Student: What is the target?

Tutor: It is a response regulatory domain-containing protein from Terriglobia, possibly just one domain of it. The site spans helices and neighbouring loops, with aromatic, aliphatic and charged side chains.

Student: These are the sequences, each numbered sequentially, with no antibody numbering scheme.

Target: MRSGSQDDNPATILAVDDDRAVLSLLEQVLQEAGYRVLAADGGWNAVKEFESSREPVELLLTDVIMPDLTGPVLAERLRARKPDLRVLFISGFHDADLVQRFVTRRGFTLLPKPFTVEALLRVVQEALQPVKS

Starting nanobody: QVQLVETGGGSVQAGDSLTLSCAASERIESFIVIGWYRQVPGKEREPVAALDLIELETNYADSVEGRFTISRDNAKNTMYLRMSSLKPEDTAVYYCAATKISRGGRKYKYWGQGTQVTVSS

Structure prediction before any mutation:
Amino acid sequence: MRSGSQDDNPATILAVDDDRAVLSLLEQVLQEAGYRVLAADGGWNAVKEFESSREPVELLLTDVIMPDLTGPVLAERLRARKPDLRVLFISGFHDADLVQRFVTRRGFTLLPKPFTVEALLRVVQEALQPVKS
Amino acid sequence: QVQLVETGGGSVQAGDSLTLSCAASERIESFIVIGWYRQVPGKEREPVAALDLIELETNYADSVEGRFTISRDNAKNTMYLRMSSLKPEDTAVYYCAATKISRGGRKYKYWGQGTQVTVSS
Repeated sequence: MRSGSQDDNPATILAVDDDRAVLSLLEQVLQEAGYRVLAADGGWNAVKEFESSREPVELLLTDVIMPDLTGPVLAERLRARKPDLRVLFISGFHDADLVQRFVTRRGFTLLPKPFTVEALLRVVQEALQPVKS
Repeated sequence: QVQLVETGGGSVQAGDSLTLSCAASERIESFIVIGWYRQVPGKEREPVAALDLIELETNYADSVEGRFTISRDNAKNTMYLRMSSLKPEDTAVYYCAATKISRGGRKYKYWGQGTQVTVSS
């Protein structure tokens, strides 16, 4: 049991986006793909979901720009609690340059909006691949 | 509307230290950049120090590097500028400034009213 989930399938994903339509789509697609999904409509609600989760969260899937807490700051706060937490950023059309520089320097994966279901599932699956020790 | 309020300015002697505070009406972490500018009468406002909350980095003007330190207390929604080894040329009005970006990508910049720092030789 050396992947992020110790309880077998499914992996638990915390999906965070203050756009309710995007959040609903993420939740639906990922649940249909067999993941356990915690959904949060903002950065502070994501912190609450993470802290109250019965299962370890293996992947943070977060928008970069949210009114209450940026995605990068959210990721830093959660990784302080769980250093092996995997992170995948979703970027909107106007913030791509800012996110791209951060993603490139930090090595995080970026999923640009708009995205296809196929692209979402591929990058999530790749983000959950076991990390070589 | 975001409000930024500076405190901690005053008159000190060269070589002294002084700490400025910027109290924000919302969490520091909601900004993409927050930091300090200063302005000498008759000159343009210049950047002093900034906390970049996308890059998660601090940046300082060359003239203050090694003497000034930016920090924050997230629980108090407050950012600080610790100024040490002050020089007469540090005399200025110091402004807190912060930038937010909306989900549509539009940037909004907010300013405090400023606090005077005067350094006597």

Tutor: All the structures and binding effects here are computed, and however reasonable they look, none is measured.

Student: What does E29R do in CDR1?

Tutor: It brings a large predicted loss. The binder's E29 lies against the target's W44, L69 and V73 and forms a salt bridge with R77. Arginine would turn that attraction into repulsion, which may be why the design has no reliable pose. The starting design remains the parent, the one we mutate next.

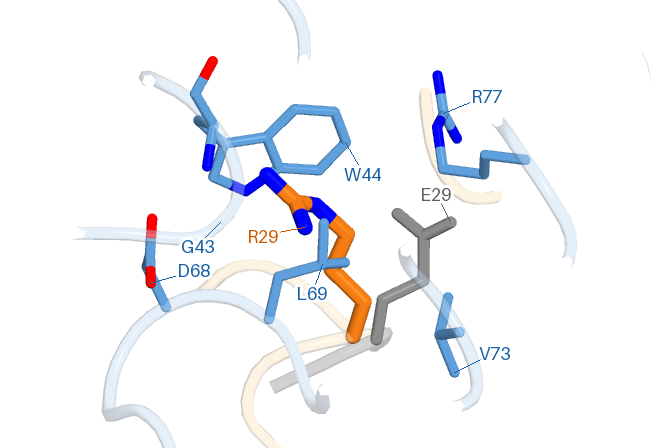
E29R overlaid on the parent's pose near target W44, V73 and R77, with the old side chain gray, the new one orange and target residues blue. Throughout, dashed lines are the polar contacts of just the one model drawn; a bond that most other predictions lack is treated as absent in the text.

Student: And I101K, in CDR3?

Tutor: Predicted affinity decreases sharply. The binder's I101 rests on the target's I65, while the lysine design cannot be placed with confidence. A charge is probably a poor partner for that hydrocarbon side chain.

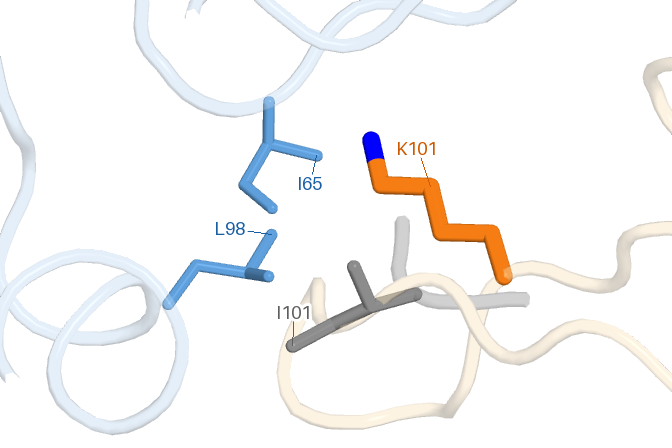
I101K beside target I65 and L98.

Student: What about R27K+S30V+G104S?

Tutor: That is predicted to bind much worse. In the parent, R27 lies on the target's W44, S30 meets its D68, and G104 has no lasting contact. Lysine lacks arginine's flat group for stacking on a ring, and valine offers aspartate no hydrogen bond, but the new pose is uncertain and no single mutation can be blamed.

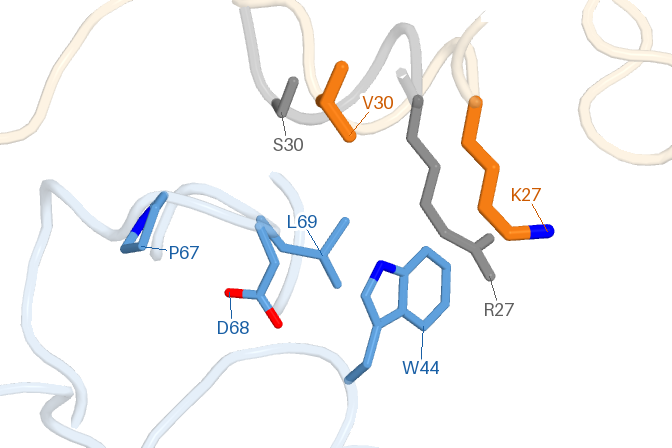
S30V and R27K near target W44, P67, D68 and L69.

Student: How does R27K+L56F+G104Y fare?

Tutor: It gives a large predicted loss, with no dependable pose. Besides changing the W44 contact and adding bulk at a glycine, it replaces the binder's L56, which sits against the target's E76 and F102. Phenylalanine keeps that position hydrophobic, but its own effect is hidden among the three mutations.

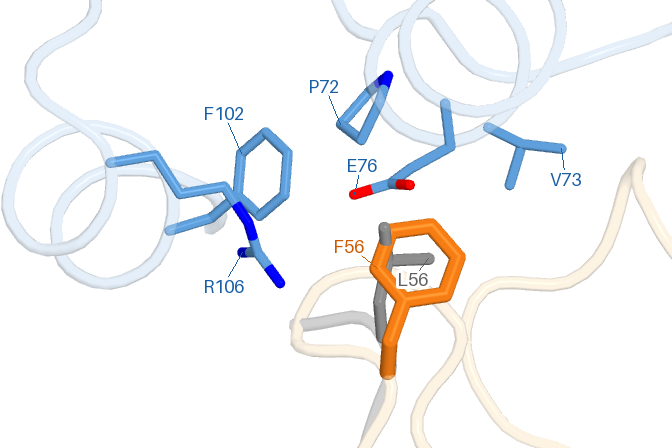
L56F among target P72, V73, E76, F102 and R106.

Student: What happens with G105D?

Tutor: Predicted affinity falls steeply, and the pose becomes unclear. The binder's G105 only grazes the target's H94, so lost contact explains little. The loop may need glycine's flexibility, or aspartate may be repelled by the target's nearby D95.

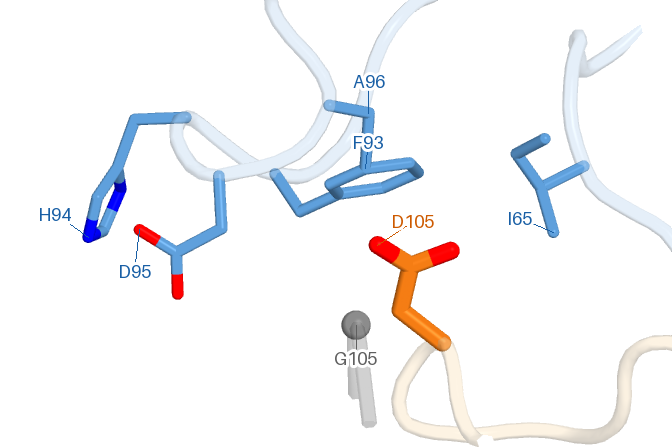
G105D near target F93, H94, D95 and A96.

Student: And I54L+E55G+L56D, in CDR2?

Tutor: The design is predicted to bind far worse and finds no convincing placement. The parent's I54 touches the target's I65 and T70, and E55 forms a salt bridge with its R101. The mutations reshape the first contact, remove the bridge and put an acid near the target's E76. Any of these could contribute.

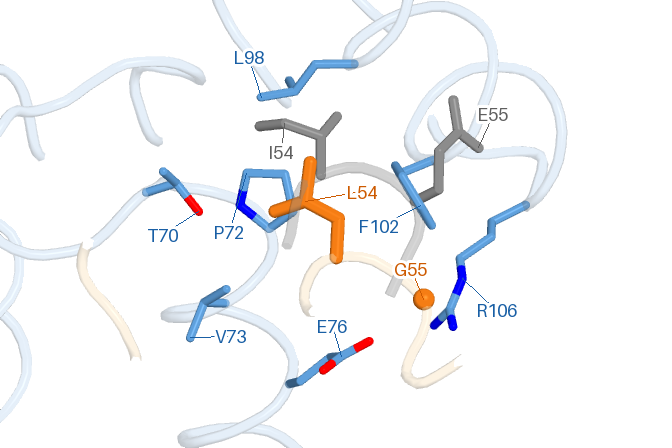
I54L and E55G with target T70, P72, E76, L98 and F102.

Student: What does I101V do?

Tutor: It gives a predicted gain and becomes the parent. Valine touches the target's I65 just as isoleucine does, so the contacts do not explain the improvement. Perhaps a branched hydrophobic side chain one carbon smaller fits more comfortably.

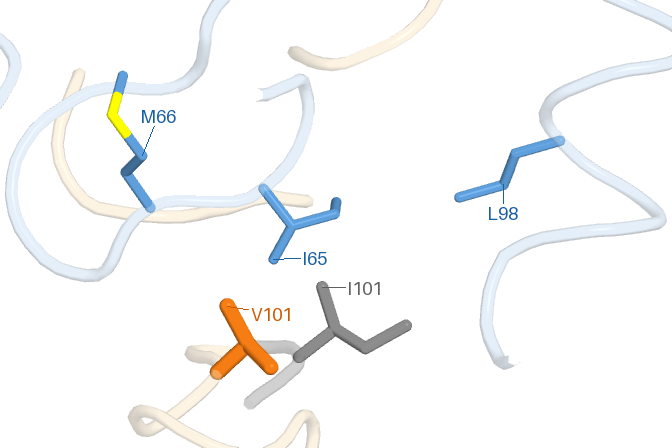
I101V beside target I65, M66 and L98.

Student: How about L56Y?

Tutor: Predicted affinity decreases greatly. In this parent, L56 rests against the target's P72, E76 and R106, whereas the tyrosine design has no trustworthy pose. The larger ring may be hard to accommodate with the rest of the loop unchanged.

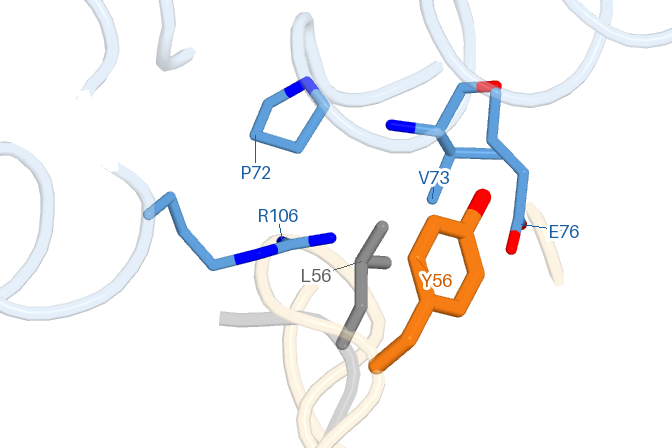
L56Y overlaid on the parent's pose near target P72, V73, E76 and R106.

Student: And L53F+L56Y+K107T?

Tutor: That is a predicted loss, so the parent stays. Like leucine, the binder's F53 touches the target's V73 and makes a backbone hydrogen bond to T70. Y56 keeps E76 and trades P72 and R106 for V73 and F102. Binder position 107 has no steady contact before or after. These contacts give no clear cause.

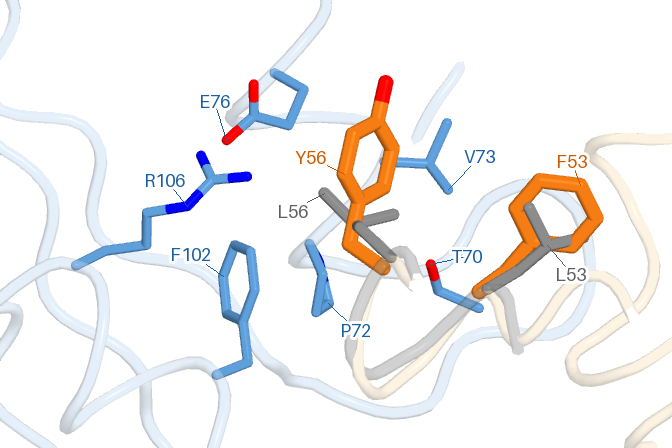
L56Y and L53F among target T70, P72, V73, E76 and F102.

Student: What about L53F+E55R+L56Y?

Tutor: Predicted affinity increases, and this is the new parent. F53 preserves the contacts with the target's T70 and V73, while Y56 spreads across P72, V73, E76 and F102. The binder's E55 has a salt bridge to the target's R101 and a backbone hydrogen bond to R106; R55 gives up both and lies against L98. The binder's I54 also loses touch with the target's V64 and T70.

Student: Why would that outweigh a salt bridge?

Tutor: Possibly the ring and arginine's long carbon chain together cover more hydrophobic surface, while the binder's E57 pairs with the target's R101. But this design differs from the previous one at both 55 and 107, so E55R is not isolated. The credit goes to the combination.

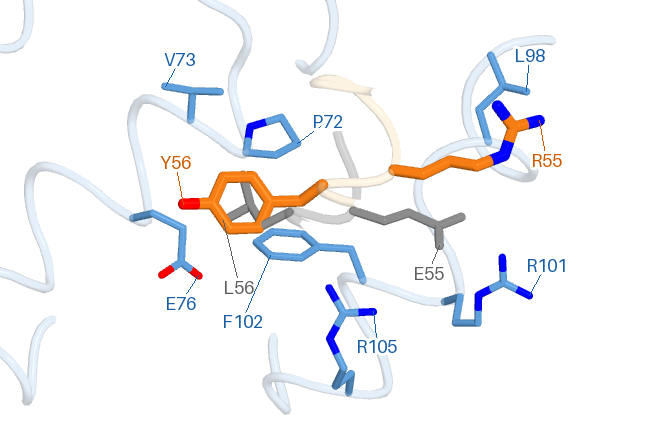
L56Y and E55R with target P72, V73, E76, L98, R101 and F102.

Student: What comes of R27D+E57D+V101Y?

Tutor: A large predicted loss. D27 only brushes the target's W44, where arginine lies against it. D57 loses glutamate's salt bridge to the target's R101 and just skims R105. The binder's Y101 still meets I65. The shorter side chains at 27 and 57 plausibly lack reach, though tyrosine's bulk could also matter.

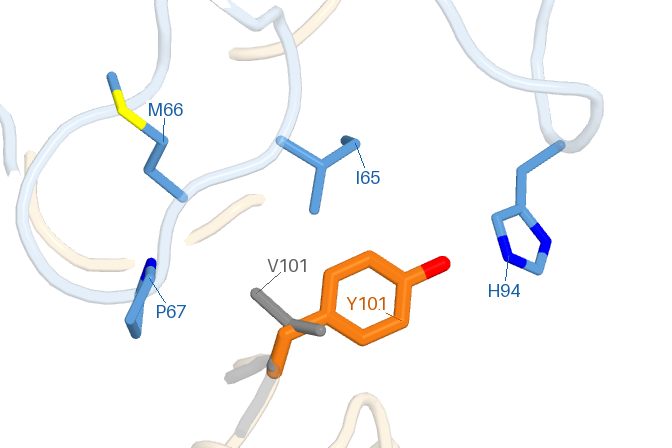
V101Y near target I65, M66, P67 and H94.

Student: And Y56R?

Tutor: It is predicted to bind much worse, with no settled pose. Arginine could in principle pair with the target's E76, but it probably cannot replace the ring's fit against P72, V73 and F102. It also adds positive charge near the target's R101 and R105.

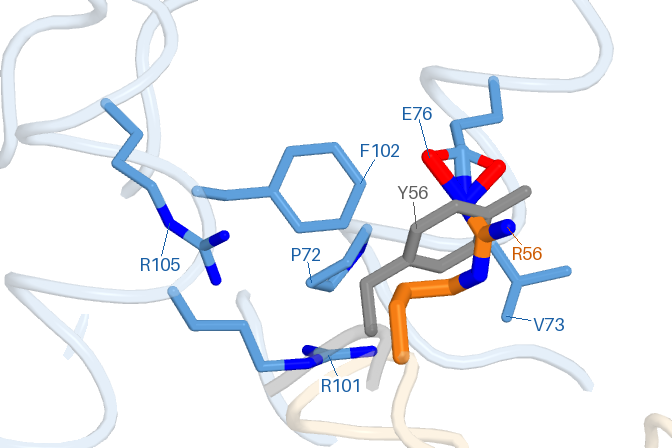
Y56R among target P72, V73, E76, R101, F102 and R105.

Student: How does R27G+F31P+F53L do?

Tutor: Predicted affinity drops heavily, and the placement is unreliable. Glycine removes the side chain that covers the target's W44. The binder's F31 has no steady contact, but proline could distort CDR1. Leucine at 53 touches V73 and bonds to T70 in earlier parents, so I suspect the CDR1 mutations more, without proof.

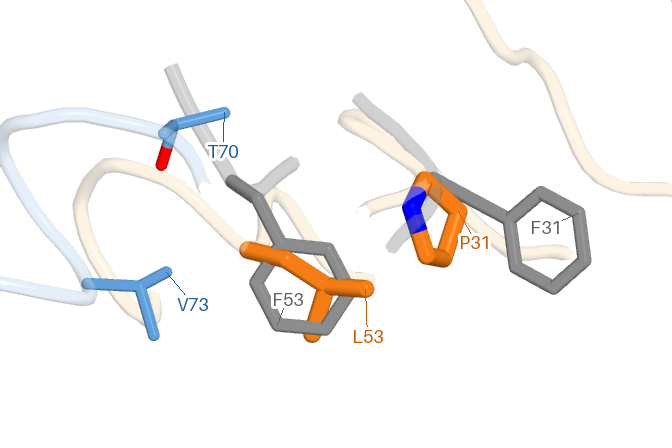
F53L and F31P overlaid on the parent's pose, with target T70 and V73.

Student: What does I54N do?

Tutor: It causes a large predicted loss. The parent's I54 nestles against the target's I65 and L98, while the asparagine design has no credible pose. A polar amide likely gives up water there without finding good hydrogen-bond partners.

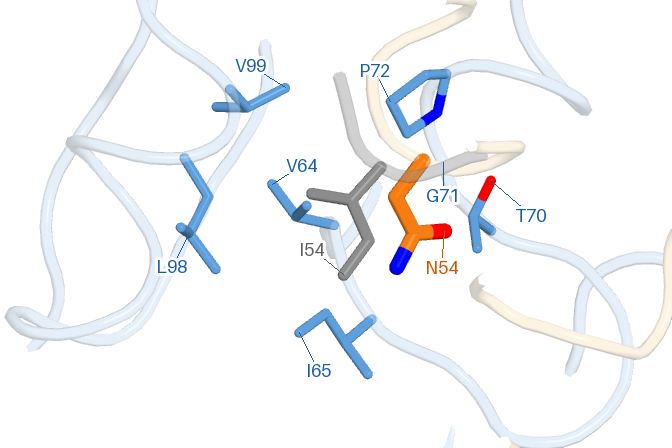
I54N overlaid on the parent's pose near target V64, I65, L98 and V99.

Student: And R27H+I54M+Y56K?

Tutor: This is predicted to bind far worse, again without a clear pose. It alters the binder's contacts with W44, with I65 and L98, and with the patch around F102. Lysine at 56 resembles the costly arginine mutation, but the three effects cannot be separated.

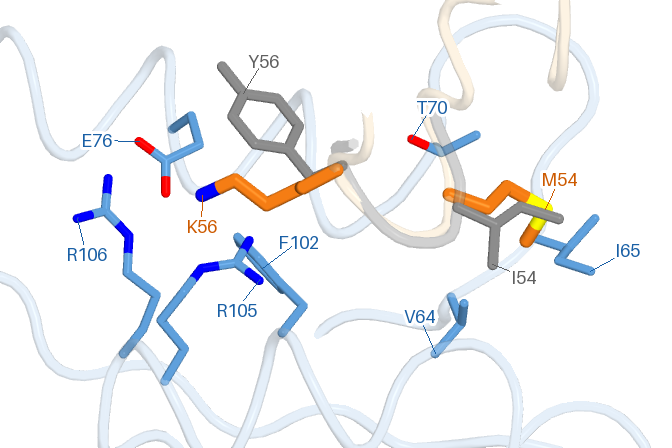
I54M and Y56K near target I65, T70, E76, F102 and R105.

Student: Which design is best overall?

Tutor: The one carrying L53F+E55R+L56Y+I101V. It is predicted to bind far better than the start, and its modelled interface is confident.

Final nanobody: QVQLVETGGGSVQAGDSLTLSCAASERIESFIVIGWYRQVPGKEREPVAALDFIRYETNYADSVEGRFTISRDNAKNTMYLRMSSLKPEDTAVYYCAATKVSRGGRKYKYWGQGTQVTVSS

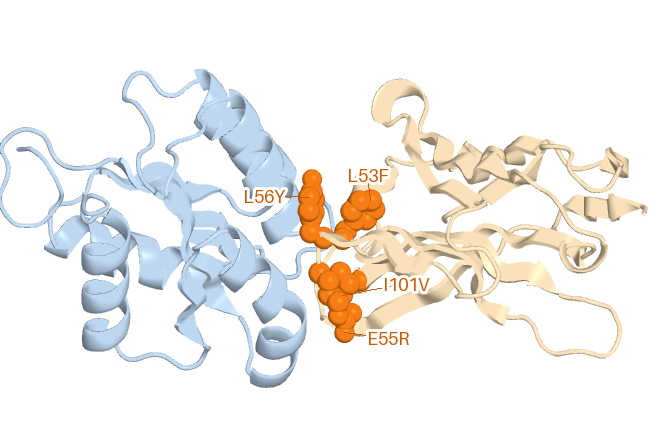
The final complex, with the target pale blue, the binder pale orange and side chains that differ from the start as orange spheres.

Student: So what does this target want from a binder?

Tutor: The predictions favor a hydrophobic centre built on CDR2. Binder F53 meets the target's V73 and bonds through its backbone to T70, I54 covers I65 and L98, R55 leans on L98, and Y56 spans P72, V73, E76 and F102. That tyrosine is favored only together with F53 and R55. In CDR3, a small branched valine at 101 suits the target's I65.

Around this centre, the favored design has glutamates at 29 and 57 reaching the target's R77 and R101, and R27 lying on W44. Its K100 and R103 hydrogen-bond to the backbone of the target's P67 and D18, though neither is tested by mutation.

The predictions disfavor reversing the charge at binder position 29, a positive charge at 56 or 101, a polar amide at 54 and aspartate at 105. Every design replacing R27 also has lower predicted affinity, but always with other mutations, so keeping it is a more tentative preference.